User: The target is an addiction module toxin of the RelE/StbE family, from the Patescibacteria group, possibly a single domain of it.

Target sequence: MIEVKFTRSFKKRSLKLSRRNQQLQKNLAKQLTLFEQDPFHPSLKTHYLEGKRTHQLSIWIQNNLRALCVKRDDYYIFFDLINHDQYYH

Starting nanobody: QVQLQESGGGLVQAGGSLRLSCAASGSTSSIILMGWYRQAPGKQRELVAVIMKDMIFYADSVKGRFTISRDNAKNTVYLQMDSLRPEDTAVYYCNALVLRGRPVDYWGQGTQVTVSS

Co-folded model of the target and the binder:
Amino acid sequence: MIEVKFTRSFKKRSLKLSRRNQQLQKNLAKQLTLFEQDPFHPSLKTHYLEGKRTHQLSIWIQNNLRALCVKRDDYYIFFDLINHDQYYH
Amino acid sequence: QVQLQESGGGLVQAGGSLRLSCAASGSTSSIILMGWYRQAPGKQRELVAVIMKDMIFYADSVKGRFTISRDNAKNTVYLQMDSLRPEDTAVYYCNALVLRGRPVDYWGQGTQVTVSS
């Protein structure tokens, strides 16, 4: 099990996007659980971002939605939940 | 598999409080989400509250009045229901989402909550 933490911003974004969206709630639960087991599980489509975001990891949640995290020594911290086309803002 | 045991339902006056409990047993390490749903007579089952990791979601109709919490050591979730109204009258079901290749829902047998005016 990999230790995973969430910023206040990530939690706030998750609540906002998941409001009245049970399918998104389930997809978040599934994908975050898979990440804790294996950050590079094929279903996550995990990859490092480019350009200004070179140390950030993206994992696929559903449709165009991605969760972003960074690796620390002993854990990953998720800091954003955004659409794929918003990486460069 | 996973078995869910609800408790804490009953009859209460409007404005009163109840606390529901749901203990999970069996293969609980595969549970990825737990929550509460309710079904009033003649209506469809509706979401009340869900807890996933340290994130919590509430239905609009109960926000501010109901509080979900979890004791991970006991694999138990609680629903504290305050400021109860007659429209909260329903059978309350505990739900667990279990990840086994794909997500699978498990349900408790339900506990009746009746709020009298």

How does this design sit?

Model: All structures and binding effects here are model predictions, with no experiment behind them. Numbering runs sequentially along each chain, without an antibody scheme.

The nanobody lies against a largely helical surface. Its CDR1 covers the target's Gln25, Ala29, Lys30 and Thr33, CDR2 reaches from Phe6 to Glu36, and CDR3 meets Lys26 and Lys30. The framework adds contacts with target Arg19, Arg20 and Gln22. Each candidate is compared with its parent, the best design so far.

User: Take the binder's Met52→Glu, Lys53→Leu and Pro103→Leu. Met52 touches target Leu28 and Ala29, Lys53 meets Phe6, Thr33 and Glu36, and Pro103 rests on Lys30.

Model: The candidate scores far below the parent, with no reliable placement. Losing Lys53's salt bridge to Glu36 and putting a charge beside nonpolar residues could both contribute.

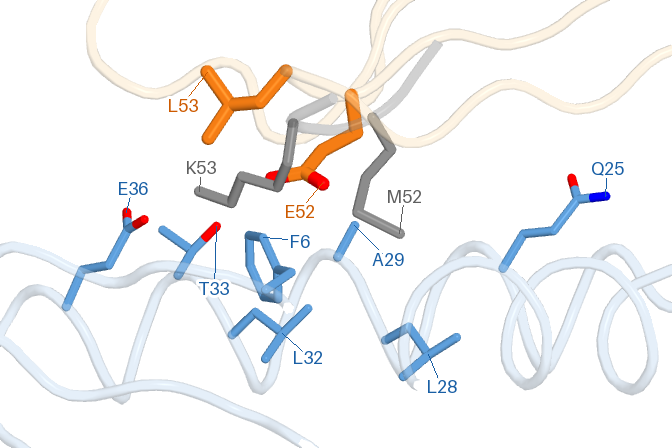
Met52→Glu and Lys53→Leu overlaid on the parent's pose, with old side chains gray, new ones orange and target residues, including Ala29 and Glu36, blue. In every panel, a dashed line is a polar contact in that particular model; the text goes by what most predictions agree on, which may be fewer bonds.

User: What about Ile32→Leu? The isoleucine sits against target Ala29, Lys30 and Thr33.

Model: Predicted affinity is far lower, and the model cannot settle on a pose. Leucine is equally large and hydrophobic, so isoleucine's branching near the backbone probably matters.

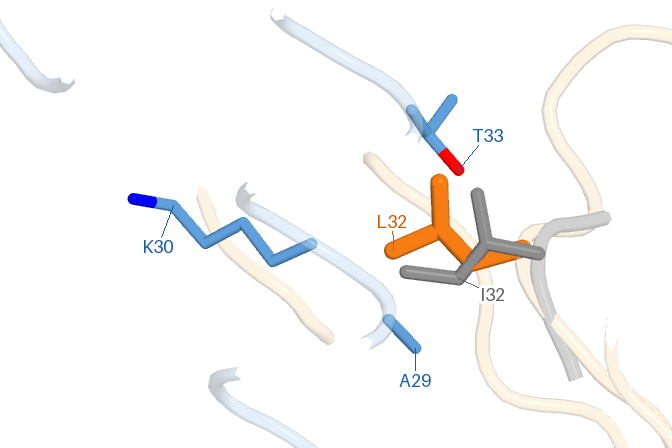
Ile32→Leu beside target Ala29, Lys30 and Thr33.

User: And Leu97→Phe, Leu99→Met and Asp105→Asn? Leu97 touches target Lys26, Leu99 touches Lys30, and Asp105 forms a salt bridge with Lys26.

Model: Together they are expected to hurt. Phe97 and Met99 keep those partners, but Asn105 offers only a hydrogen bond, and binder Pro103 leaves Lys30. The missing charge pair is a plausible cause, though not isolated.

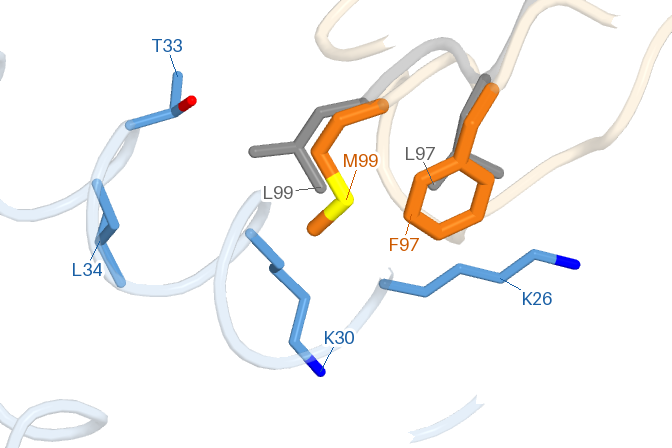
Leu97→Phe and Leu99→Met near target Lys26 and Lys30.

User: How does Met52→Ile fare, where methionine lies on target Leu28 and Ala29?

Model: It is predicted to stabilize the complex and becomes the parent. Ile52 contacts Gln25 and Ala29. A shorter side chain may fit more easily against this helix.

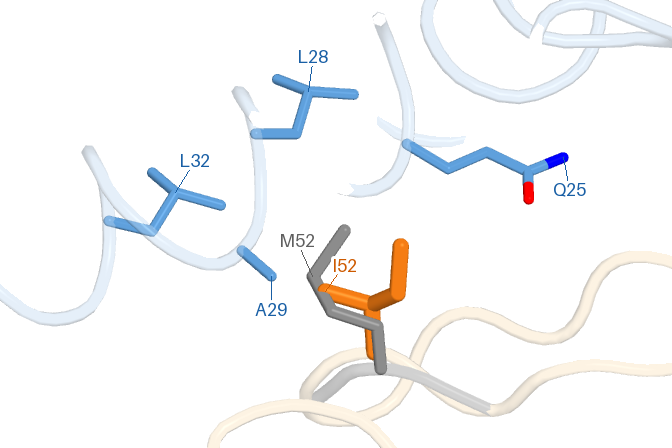
Met52→Ile near target Gln25, Leu28 and Ala29.

User: Consider Met55→Tyr, Phe57→Trp and Leu99→Tyr. Met55 touches target Phe10 and Lys11, Phe57 covers Ser14, Leu15 and Ser18, and Leu99 now meets Lys30 and Thr33.

Model: By the model, this candidate is far less likely to bind, and its position is uncertain. Every side chain grows, so crowding is possible, but none can be singled out.

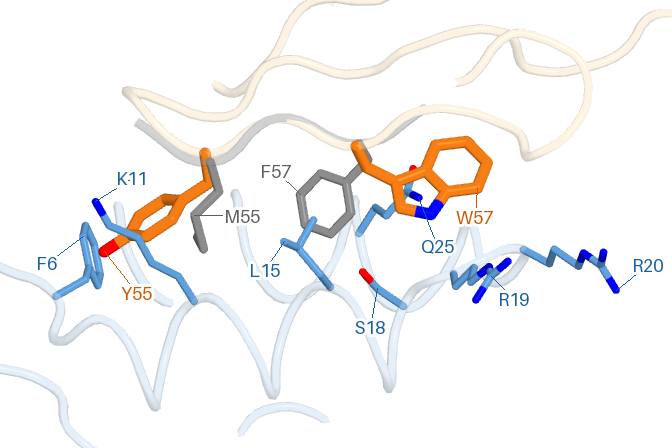
Met55→Tyr and Phe57→Trp overlaid on the parent's pose near target Lys11, Leu15 and Ser18.

User: What does Met55→Ala do at that contact with Phe10 and Lys11?

Model: It is expected to hurt badly, leaving no dependable pose. Alanine presumably cannot reach the nonpolar surface that methionine covers.

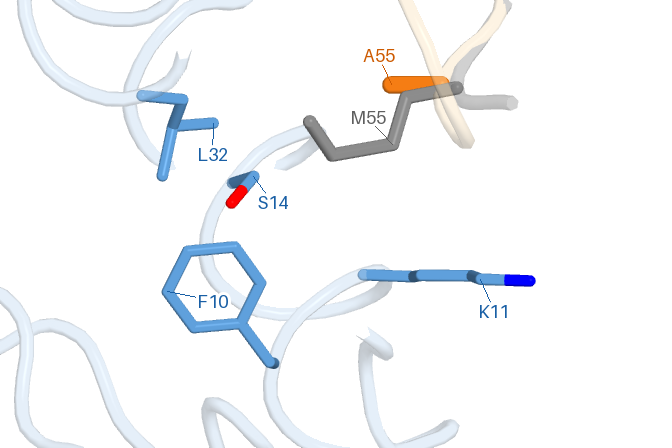
Met55→Ala overlaid on the parent's pose near target Phe10 and Lys11.

User: And Leu99→Arg, replacing the leucine against target Lys30 and Thr33?

Model: Predicted affinity is lower. Arg99 only grazes Leu34, although binder Lys53 gains packing against Glu36. A positive charge probably makes a poor substitute for leucine beside a lysine.

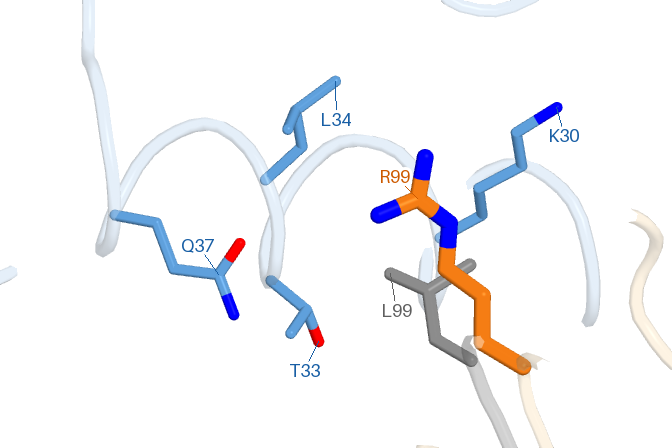
Leu99→Arg near target Lys30, Thr33 and Leu34.

User: Suppose Leu99→Arg comes with Ile32→Asn and Ile56→Phe. Ile32 lies on target Ala29, Lys30 and Thr33, while Ile56 just brushes Leu15.

Model: That scores far below the parent, without a trustworthy arrangement. Arg99 alone costs less, suggesting that the others add harm. Position 32 is the likelier source, given its sensitivity to leucine.

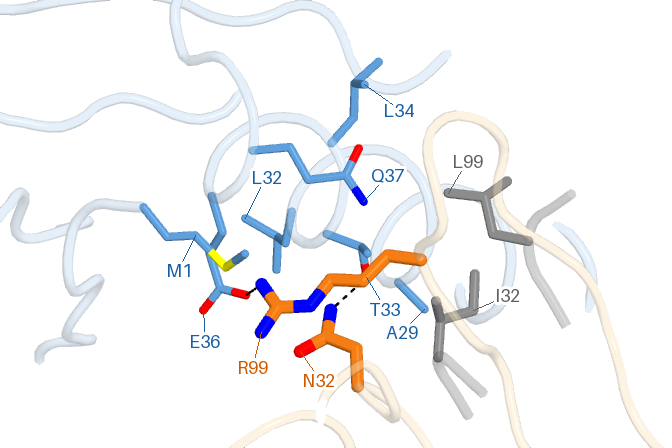
Ile32→Asn and Leu99→Arg near target Ala29, Thr33 and Leu34.

User: How about Val50→Asn, Leu97→Tyr and Pro103→Thr? Val50 hardly reaches target Gln25, Leu97 touches Lys26, and Pro103 touches Lys30.

Model: The combination is expected to help, and all three pass into the new parent. Asn50 hydrogen-bonds to Gln25, while Tyr97 and Thr103 keep the lysine contacts. Amides pair well, and an aromatic ring suits lysine's long chain, but the credit cannot be divided.

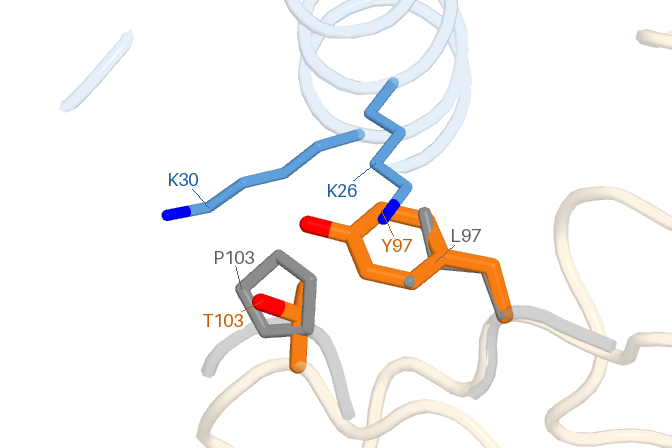
Leu97→Tyr and Pro103→Thr beside target Lys26 and Lys30.

User: What happens with Leu33→Arg? In this parent, leucine rests on target Lys26 and Ala29.

Model: It is predicted to destabilize the complex. Arg33 still touches Lys26, but brings its own positive charge close, so repulsion is the likely cost.

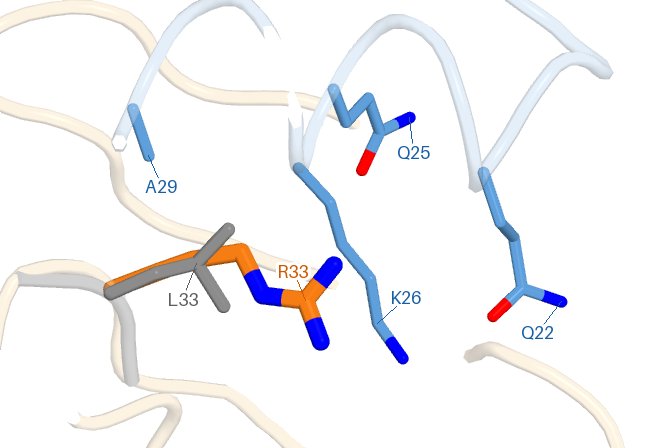
Leu33→Arg near target Lys26 and Ala29.

User: Take Leu33→Asn, Asp54→Tyr and Met55→Thr. Leu33 has those same partners, Asp54 forms a salt bridge with target Lys11, and Met55 touches Phe10 and Lys11.

Model: Predicted affinity is much lower. Tyr54 spreads over Phe6, Phe10, Ser14, Leu28 and Leu32, but the salt bridge goes, Thr55 shifts to Leu15, and Asn33 merely skims Gln25 and Ala29. Binder Ile52 and Lys53 also lose contacts, though Lys53 gains packing on Glu36. The new aromatic contacts apparently cannot offset the losses.

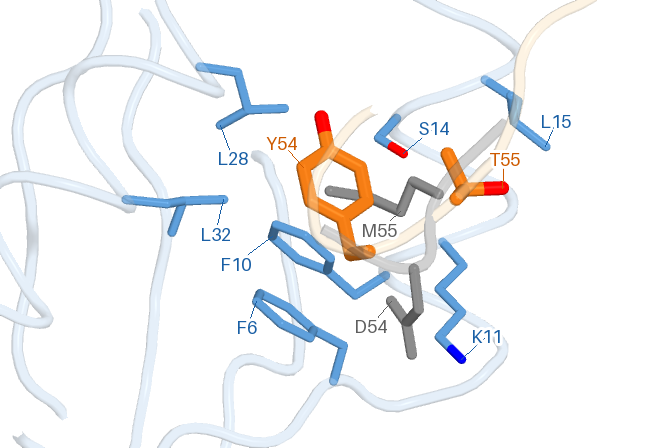
Asp54→Tyr and Met55→Thr among target Phe6, Phe10, Lys11 and Leu15.

User: And Met55→Gln alone, again at Phe10 and Lys11?

Model: It scores below the parent. Gln55 hydrogen-bonds to target Ser14 and the Lys11 backbone, while binder Lys53 loses Phe6, Leu32 and its bond to Thr33. With the alanine result, this suggests the site wants both length and nonpolar character.

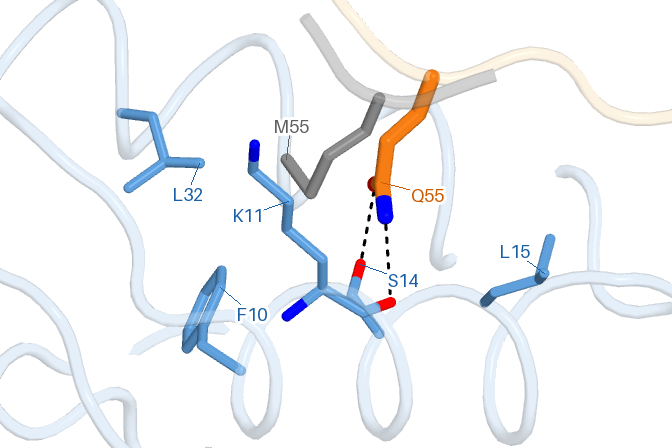
Met55→Gln near target Phe10, Lys11 and Ser14.

User: What about Leu33→Val, at target Lys26 and Ala29?

Model: Predicted affinity is about the same, so leucine stays. Val33 makes only glancing contact with Ala29, suggesting that leucine's packing contributes little.

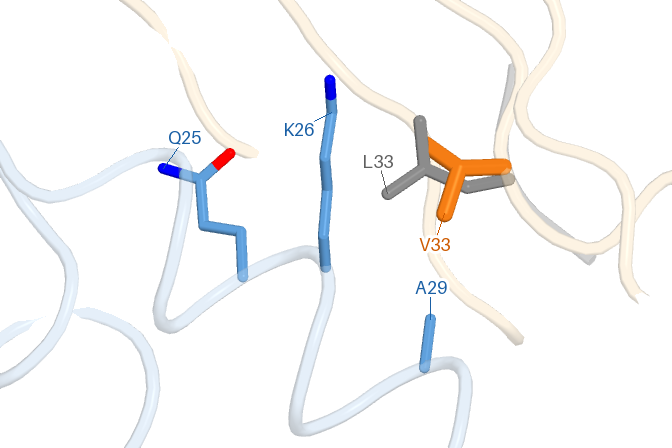
Leu33→Val near target Gln25, Lys26 and Ala29.

User: And Ile56→Val, where isoleucine scarcely meets target Leu15?

Model: It scores about level with the parent, which is kept. Valine brushes Leu15 just as lightly, so there is probably little contact to lose.

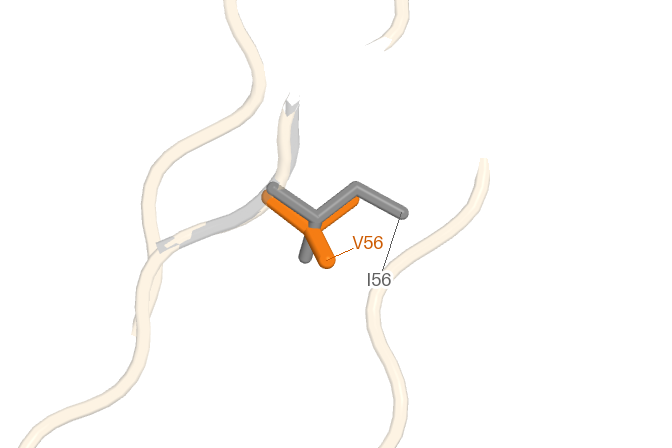
Ile56→Val, with no target residue close enough to be drawn.

User: How does Ile52→Asn do? Isoleucine sits against target Gln25 and Ala29.

Model: The model makes it more likely to bind, and it becomes the parent. Asn52 only grazes Ala29. Elsewhere, binder Tyr37 moves its hydrogen bond from Gln22 to Lys26, and the backbone of binder Leu47 bonds to Gln22. However, Leu33 loses Ala29, and Asp54 approaches the like-charged Glu36. A small side chain may let the nanobody settle differently, but the contacts do not clearly explain the gain.

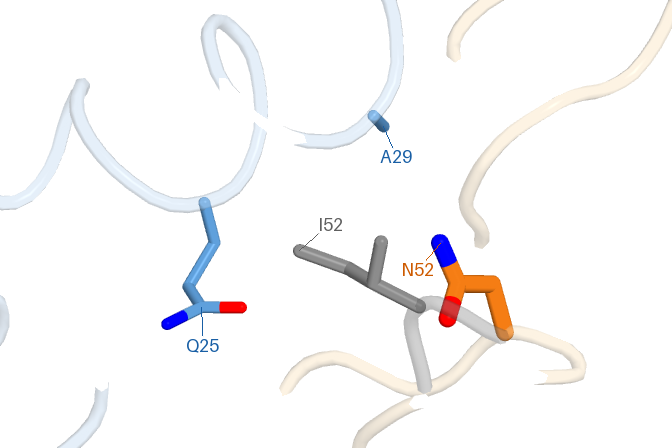
Ile52→Asn near target Gln25 and Ala29.

User: And Ile32→Gln, against target Ala29, Lys30 and Thr33?

Model: It is predicted to destabilize the complex severely, with no convincing pose. As with leucine and asparagine, the replacement lacks isoleucine's shape, which this patch seems to need.

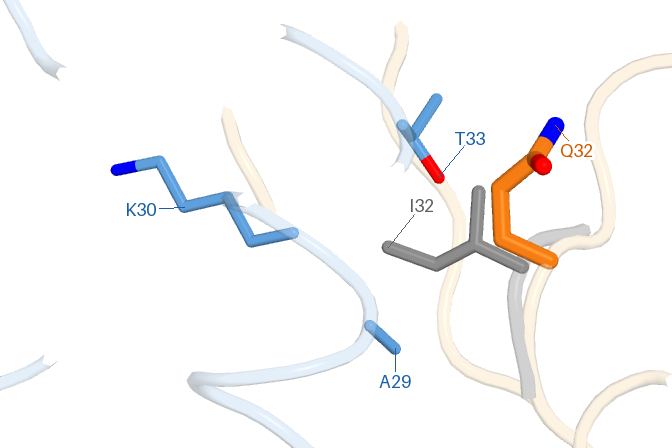
Ile32→Gln overlaid on the parent's pose beside target Ala29, Lys30 and Thr33.

User: Which design is best overall?

Model: The one carrying Val50→Asn, Met52→Asn, Leu97→Tyr and Pro103→Thr. It scores far above the starting design, and its interface is predicted with confidence.

Final nanobody: QVQLQESGGGLVQAGGSLRLSCAASGSTSSIILMGWYRQAPGKQRELVANINKDMIFYADSVKGRFTISRDNAKNTVYLQMDSLRPEDTAVYYCNAYVLRGRTVDYWGQGTQVTVSS

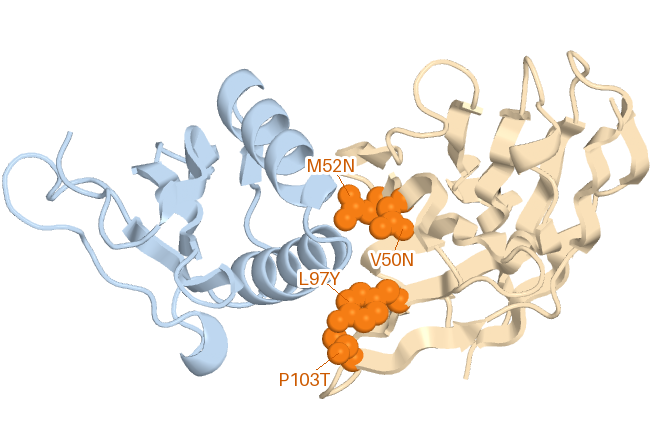
The whole final complex, with the target pale blue, the binder pale orange and side chains that differ from the start as orange spheres.

User: What does this target want from a binder?

Model: The predictions favor isoleucine at binder position 32, against target Ala29, Lys30 and Thr33, and a long nonpolar methionine at 55, against Phe10. They prefer leucine to arginine at 99, by Thr33 and Leu34, and compact, neutral asparagine at 52. Asn50, Tyr97 and Thr103 are supported only as a group.

The modelled interface also uses binder Phe57 over target Leu15 and Ser18, and salt bridges from binder Lys53, Asp60 and Asp105 to target Glu36, Arg19 and Lys26, respectively. None of those is varied alone. Positions 33 and 56 tolerate valine.

The predictions argue against reshaping position 32, making 55 small or polar, and placing arginine at 33 or 99, near the target's lysines.